A histidine, whose ring can both stack against other side chains and form hydrogen bonds, sits on a helix of the target, a BrnT family toxin from Rhodospirillales. The helical residues around it include a glutamate, a tyrosine, a cysteine, a phenylalanine and an alanine.

The target sequence was: MRFEWDDAKATLDLANHGVPFEYACHVFADVNRIERYQRRGSEDRWQIIGRIEDGVYIVITHERHLRDGEEVTRIISARRATGDERKHYFRNRSQF

The binder, a nanobody of 112 residues, started as: EVQLVESGGGLVQAGGSLRLSCVASGIGASLDFMAWYRQPPGNERDWVATIHRGGTAYADSVKGRFTVSRDNAKNTLYLQMNSLEPEDTATYYCWDVNKKIWGQGTLVTVSS

This is the structural model for those sequences.
Amino acid sequence: MRFEWDDAKATLDLANHGVPFEYACHVFADVNRIERYQRRGSEDRWQIIGRIEDGVYIVITHERHLRDGEEVTRIISARRATGDERKHYFRNRSQF
Amino acid sequence: EVQLVESGGGLVQAGGSLRLSCVASGIGASLDFMAWYRQPPGNERDWVATIHRGGTAYADSVKGRFTVSRDNAKNTLYLQMNSLEPEDTATYYCWDVNKKIWGQGTLVTVSS
């Protein structure tokens, strides 16, 4: 899995949420992460809820696609989970 | 097929050090996004450390004692474990995040 993003969007998102996209990539190393498909208008997205170190994060990506035979994930936004989202993560970790 | 093979586990006294290795082999093998997990006896696998192009991350229980690194020329991932404690006793696994492939594991036993 390779990661990509729009540099201008990454800069804006960092300013708004305080979570760099390079750091947010680590959410995918959480085998207990929750992935949810989201249809957003005409665009397909995934919401990833996962743990990095002592924090829980929400990462939004586009639908995964192949480029040169490798899966590519485009990151759109990243932020820390709210208290309720954090509770959701810990309650649902074993439902996979 | 890509394969991951861990090595370097063994018996060590508390306060000691070990370095684990994970060799990736096969067509398409790479270390772009790798993690270490461990499974203590009778417990679930717990995340230990992650290495990605954007840096590293560690579980609180190992911060300052463990260091993850890689040698891309040798397709080898390392976990340097210092100041080992009995609670570090586990089978350690490397995990290729992109390919979703586990290694076979290497047992680390820390005696008091």

Residues are numbered sequentially along each chain, without an antibody numbering scheme. All structures and effects on binding came from a computer model, and none was measured.

The first design changed the binder's Tyr-free pair of CDR2 positions, Thr50 to Tyr and Arg53 to Tyr, along with Asn98 to Glu in CDR3, and it ranked lower than the start. Neither nanobody could be placed on the target with confidence, so no contacts explained the loss. The starting sequence remained the best design so far.

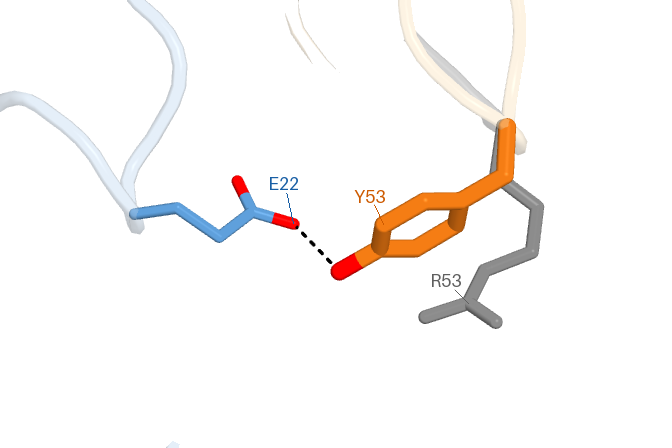
Arg53 to Tyr is shown near target Glu22, with the old binder laid onto the new pose, the old side chain gray, the new one orange and the target blue. Dashes in these pictures mark polar contacts in a single prediction; some don't hold up in repeat predictions, and the text doesn't count them.

Ala57 to Pro and Tyr58 to Phe in CDR2, with Asn98 to Phe in CDR3, made a better predicted binder than the start. The nanobody now took up a defined position. Its Pro57 rested against the target's His26, Ile52 and Glu53, its Phe98 lay against target Met1 and Phe3, and its Phe58 only grazed target Glu53. The nonpolar rings at 57 and 98 may have anchored the two loops on separate patches, although no single edit could be credited. All three were carried forward.

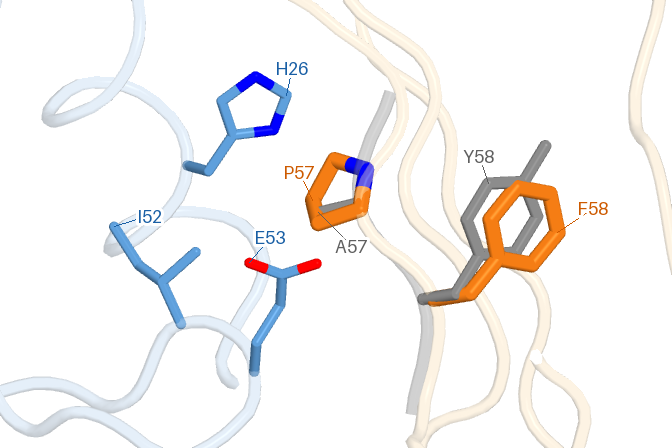
Ala57 to Pro and Tyr58 to Phe are shown with target His26, Ile52 and Glu53.

Phe33 to His in CDR1 and Thr50 to Ile in CDR2 brought a large predicted loss. In the best design so far, Phe33 sat against the target's Phe3, Cys25, Phe28 and Ala29, and Thr50 against its His26 and Ala29. The variant had no reliable placement. A polar histidine may have suited that largely hydrophobic patch poorly, or isoleucine may have crowded the helix. Neither edit was kept.

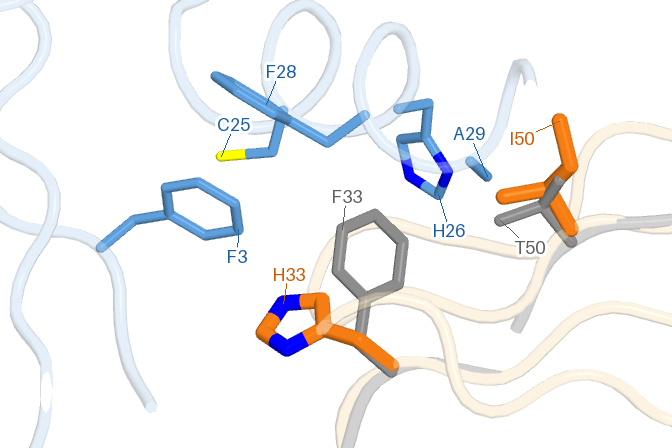
Phe33 to His and Thr50 to Ile are overlaid on the earlier pose, near target Phe3, Cys25, His26, Phe28 and Ala29.

A design with Phe33 to Asn and Phe98 to Tyr ranked lower than the best design so far, and its position on the target was uncertain. Both of the binder's replaced rings had touched target Phe3. Asparagine offered less nonpolar surface, while tyrosine added a hydroxyl, which is costly to bury without a partner. Either could have accounted for the result.

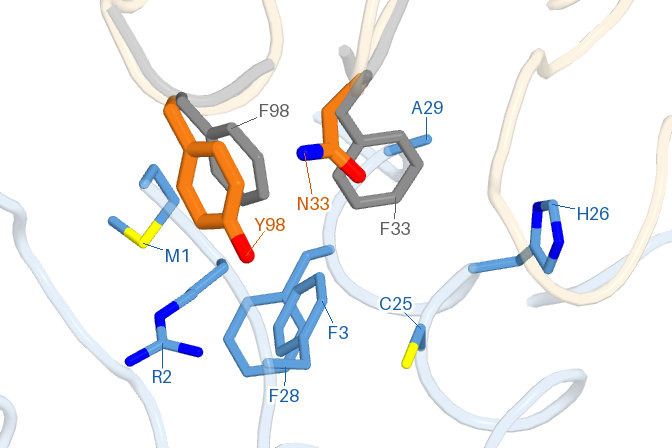
Phe33 to Asn and Phe98 to Tyr are overlaid on the earlier pose, with target residues including Met1, Phe3 and Cys25.

Changing His52 to Trp in CDR2, with Val97 to Trp and Lys100 to Asp in CDR3, gave a much poorer predicted binder. His52 had contacted target Phe3 and Cys25, Val97 had contacted target Phe28 and Ala29, and Lys100 had been close to the like charges of target Arg33 and Arg64. Aspartate should in principle have eased that repulsion, but no dependable complex emerged. Two bulky tryptophans may have outweighed any benefit.

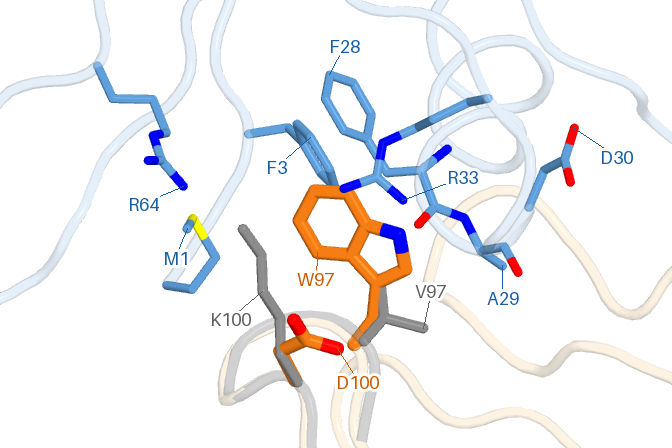
Val97 to Trp and Lys100 to Asp appear on the earlier pose, with target residues including Phe28, Ala29, Arg33 and Arg64.

Thr50 to Ile, paired with Val97 to Ile, ranked far lower. The original side chains both met target Ala29, with Thr50 also reaching target His26 and Val97 target Phe28. The edits added little bulk, yet the model could no longer settle on a binding position, which suggested limited room along this helix.

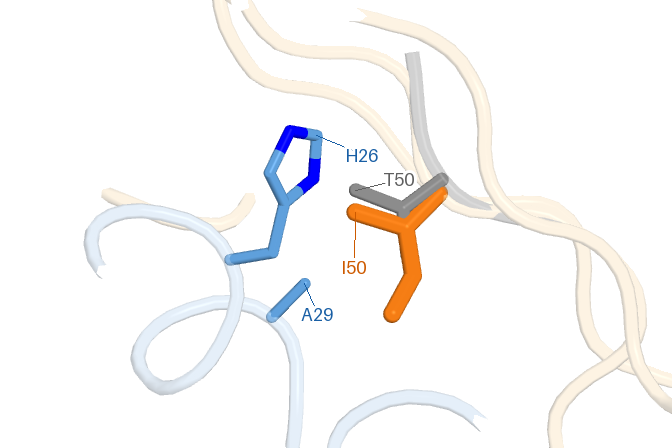
Thr50 to Ile appears on the earlier pose beside target His26 and Ala29.

Phe33 to Tyr, Phe58 to Ser and Phe98 to Met together produced a large predicted loss, with no trustworthy new contacts. Phe58 had only brushed target Glu53, whereas Phe33 and Phe98 had covered the surface around target Phe3. The added hydroxyl at 33 and the missing ring at 98 were therefore the likelier causes, though their effects could not be separated.

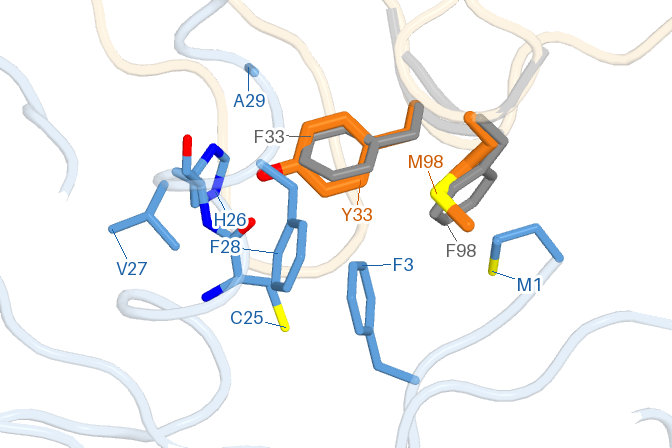
Phe33 to Tyr and Phe98 to Met are laid onto the earlier pose, with target residues including Met1, Phe3, Cys25 and Ala29.

With Arg53 to Gly and Gly55 to Ile, both in CDR2, the next design ranked far higher. Arg53 had made only glancing contact with target Glu22, and its replacement made no lasting contact. Gly55 had formed a backbone hydrogen bond to target His26, whereas Ile55 laid its side chain across target Glu22, Tyr23 and His26. The binder's His52 also gained a backbone hydrogen bond to that histidine. Isoleucine plausibly covered helix surface that glycine had left open, and the flexible Gly53 may have helped the loop adjust. Both edits joined the best design so far.

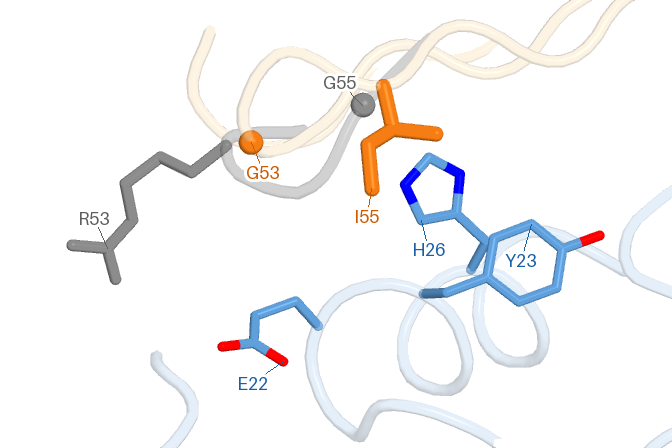
Gly55 to Ile and Arg53 to Gly are shown with target Glu22, Tyr23 and His26.

His52 to Asp, on its own, made a much poorer predicted binder. The histidine had leaned on target Phe3 while holding its backbone hydrogen bond to target His26, and without it the nanobody had no clear placement. A short, negatively charged side chain was probably a poor substitute for a ring beside phenylalanine.

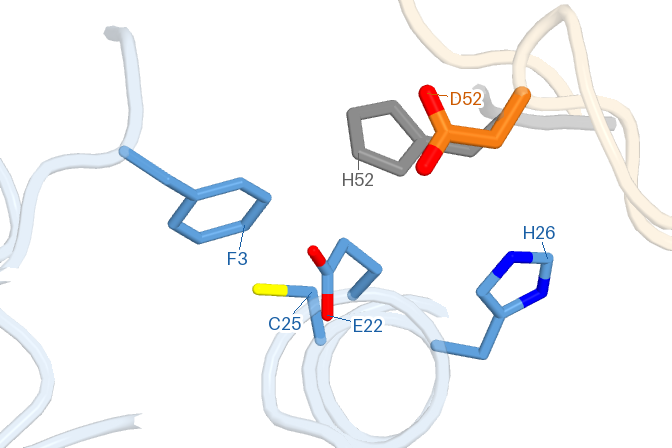
His52 to Asp is overlaid on the earlier pose, near target Phe3, Glu22, Cys25 and His26.

The single edit Phe98 to Val caused a large predicted loss. In the best design so far, this CDR3 ring spanned the target's Met1, Arg2 and Phe3, while the valine variant could not be positioned reliably. Valine is also hydrophobic, so the position seemed to need reach or shape as well as nonpolar character.

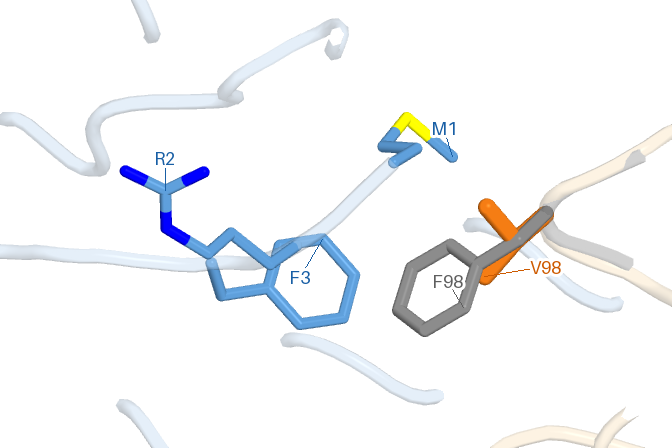
Phe98 to Val appears on the earlier pose with target Met1, Arg2 and Phe3.

Phe98 to Ile also ranked far lower. Isoleucine is a carbon larger than valine, but it too left no convincing replacement for the contacts with target Met1, Arg2 and Phe3. Together, these two designs suggested that a broad, flat ring fitted the start of the target chain better than a branched aliphatic group.

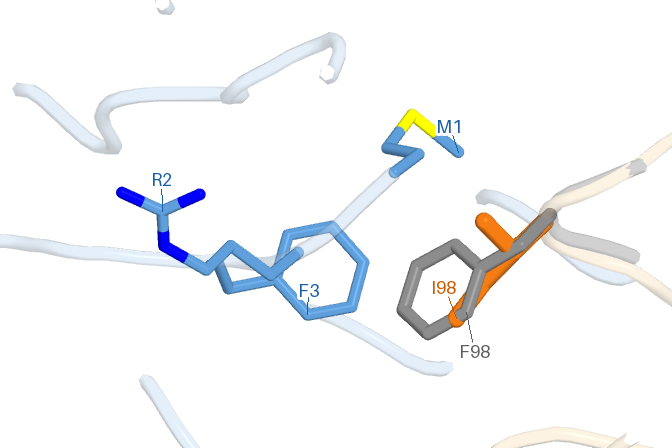
Phe98 to Ile is laid onto the earlier pose beside target Met1, Arg2 and Phe3.

Changing Ile55 to Asn gave a much poorer predicted binder. The packing against target Glu22, Tyr23 and His26 gave way to an uncertain complex. Asparagine is not far from isoleucine in size but is polar, so the result pointed to nonpolar contact with the helix as the contribution of Ile55.

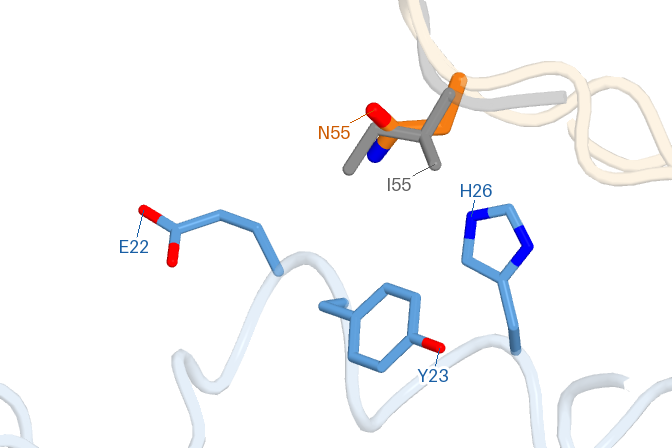
Ile55 to Asn is overlaid on the earlier pose with target Glu22, Tyr23 and His26.

A design combining Phe33 to Tyr, Pro57 to Gly and Phe98 to Leu ranked far lower. Phe33 had by now been lying against target Phe3, Cys25, His26 and Ala29, Pro57 had bridged target His26, Ile52 and Glu53, and Phe98 had covered the target's first residues. No defined arrangement replaced these contacts. Glycine may have loosened a loop that proline held firm, but either of the other edits could also have been responsible.

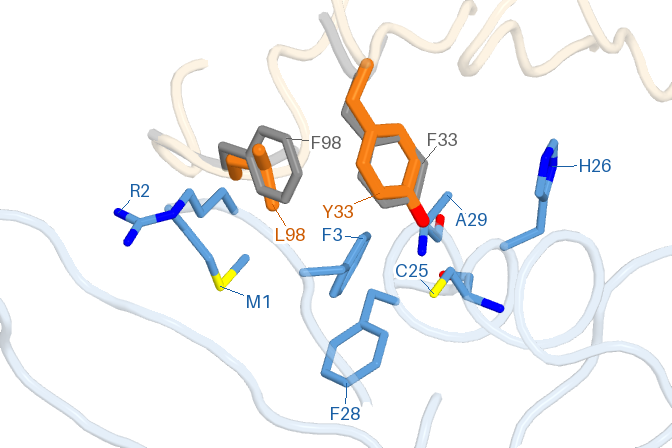
Phe33 to Tyr and Phe98 to Leu appear on the earlier pose, with target residues including Met1, Phe3, Cys25 and His26.

Thr50 to Ser, alone in CDR2, brought a predicted gain. Threonine had pressed against target His26 and Ala29, whereas serine touched them only lightly, and the binder's Ile55 gained a backbone hydrogen bond to His26. Removing a methyl group while keeping the hydroxyl may have let the loop settle more comfortably on the helix, trading contact at one position for a better fit nearby. That reading agreed with the losses in designs carrying the larger Tyr or Ile here, although those had other edits too. Ser50 was carried forward.

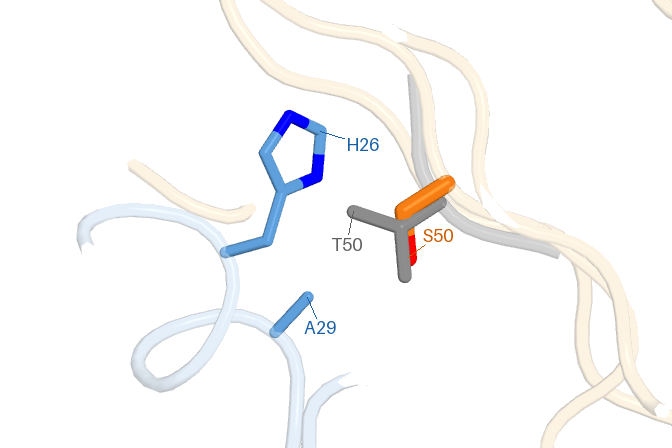
Thr50 to Ser is shown with target His26 and Ala29.

Phe33 to Val with Phe98 to Thr ranked far lower than this new best design so far. Both binder rings around target Phe3 became short, branched side chains, and the model found no secure placement. Presumably they could not span the surface from target Met1 to Cys25 and Ala29 that the phenylalanines had shared.

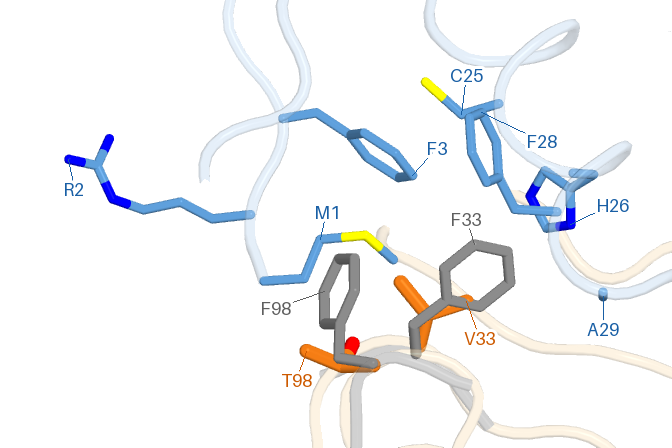
Phe33 to Val and Phe98 to Thr are laid onto the earlier pose, with target residues including Met1, Phe3, Cys25 and Ala29.

Ala35 to Gln in CDR1, with Ile55 to Arg and Phe58 to Tyr in CDR2, led to a large predicted loss. Ala35 had just reached target Ala29 and Phe58 had skimmed target Glu53, while Ile55 had supplied both packing and a backbone hydrogen bond on the helix. Arginine might have paired with target Glu22, but the complex was too uncertain to show this. Losing isoleucine's nonpolar surface, or crowding by glutamine, could have explained the outcome.

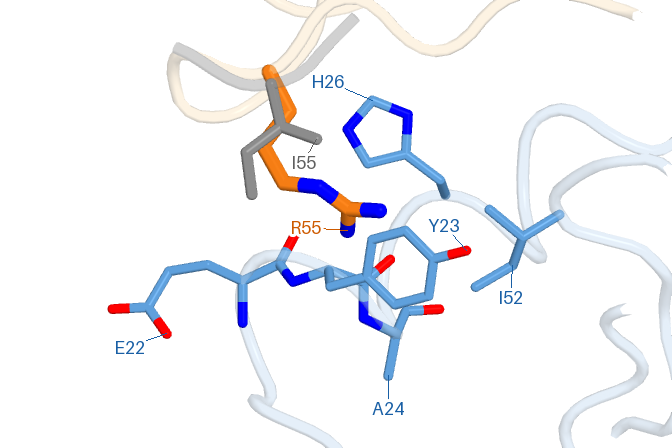
Ile55 to Arg appears on the earlier pose with target Glu22, Tyr23, Ala24, His26 and Ile52.

Phe33 to Gly, Val97 to Ile and Phe98 to Tyr made a much poorer predicted binder, with no well-defined position. The edits removed the ring facing target Phe3 and Cys25, added bulk by target Phe28 and Ala29, and put a hydroxyl on the ring that had met target Met1. Losing the whole side chain at 33 was a plausible cause, but it was not tested alone.

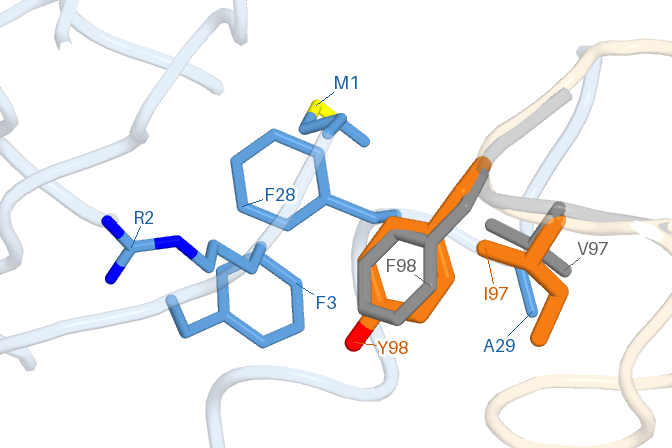
Val97 to Ile and Phe98 to Tyr are overlaid on the earlier pose with target Met1, Arg2, Phe3, Phe28 and Ala29.

The best design overall carried Thr50 to Ser, Arg53 to Gly, Gly55 to Ile, Ala57 to Pro, Tyr58 to Phe and Asn98 to Phe. It ranked far higher than the start, and its interface was predicted with confidence.

Its sequence was: EVQLVESGGGLVQAGGSLRLSCVASGIGASLDFMAWYRQPPGNERDWVASIHGGITPFADSVKGRFTVSRDNAKNTLYLQMNSLEPEDTATYYCWDVFKKIWGQGTLVTVSS

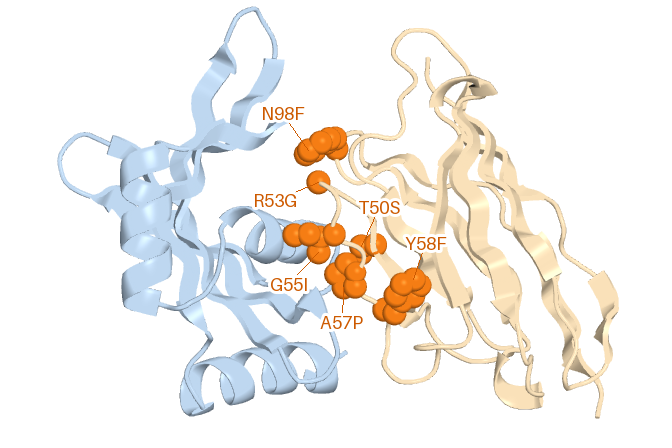
The whole final complex is shown with the target pale blue, the binder pale orange and the side chains that differ from the start as orange spheres.

Against this target, the predictions favored a binder that surrounded target Phe3 with rings and fitted closely along the helix bearing target His26. The rings were the binder's Phe33, His52 and Phe98. Single edits supported the latter two, while the case for Phe33 rested on its contacts and on combined edits. Along the helix, the favored side chains were a nonpolar Ile55, a compact Pro57, a small Ser50 and a modestly sized Val97, with backbone hydrogen bonds from positions 52 and 55 to target His26. Gly53 and Phe58 came with favorable designs, but their own value remained unknown.

Unedited binder residues completed the modelled interface. Tyr37 hydrogen bonded to the backbone of target Ala29 and Val31, and Trp95 and Trp102 also lay against Val31. Trp47 contacted target Glu53, Lys63 formed a salt bridge with it, and Asp60 made a backbone hydrogen bond to target Asp54 despite their like charges.

The predictions argued most directly against branched aliphatic residues at binder position 98, aspartate at 52 and a polar asparagine at 55. With less certainty, they also disfavored replacing Phe33 or adding bulk at 50 and 97, where the target helix appeared to leave little room.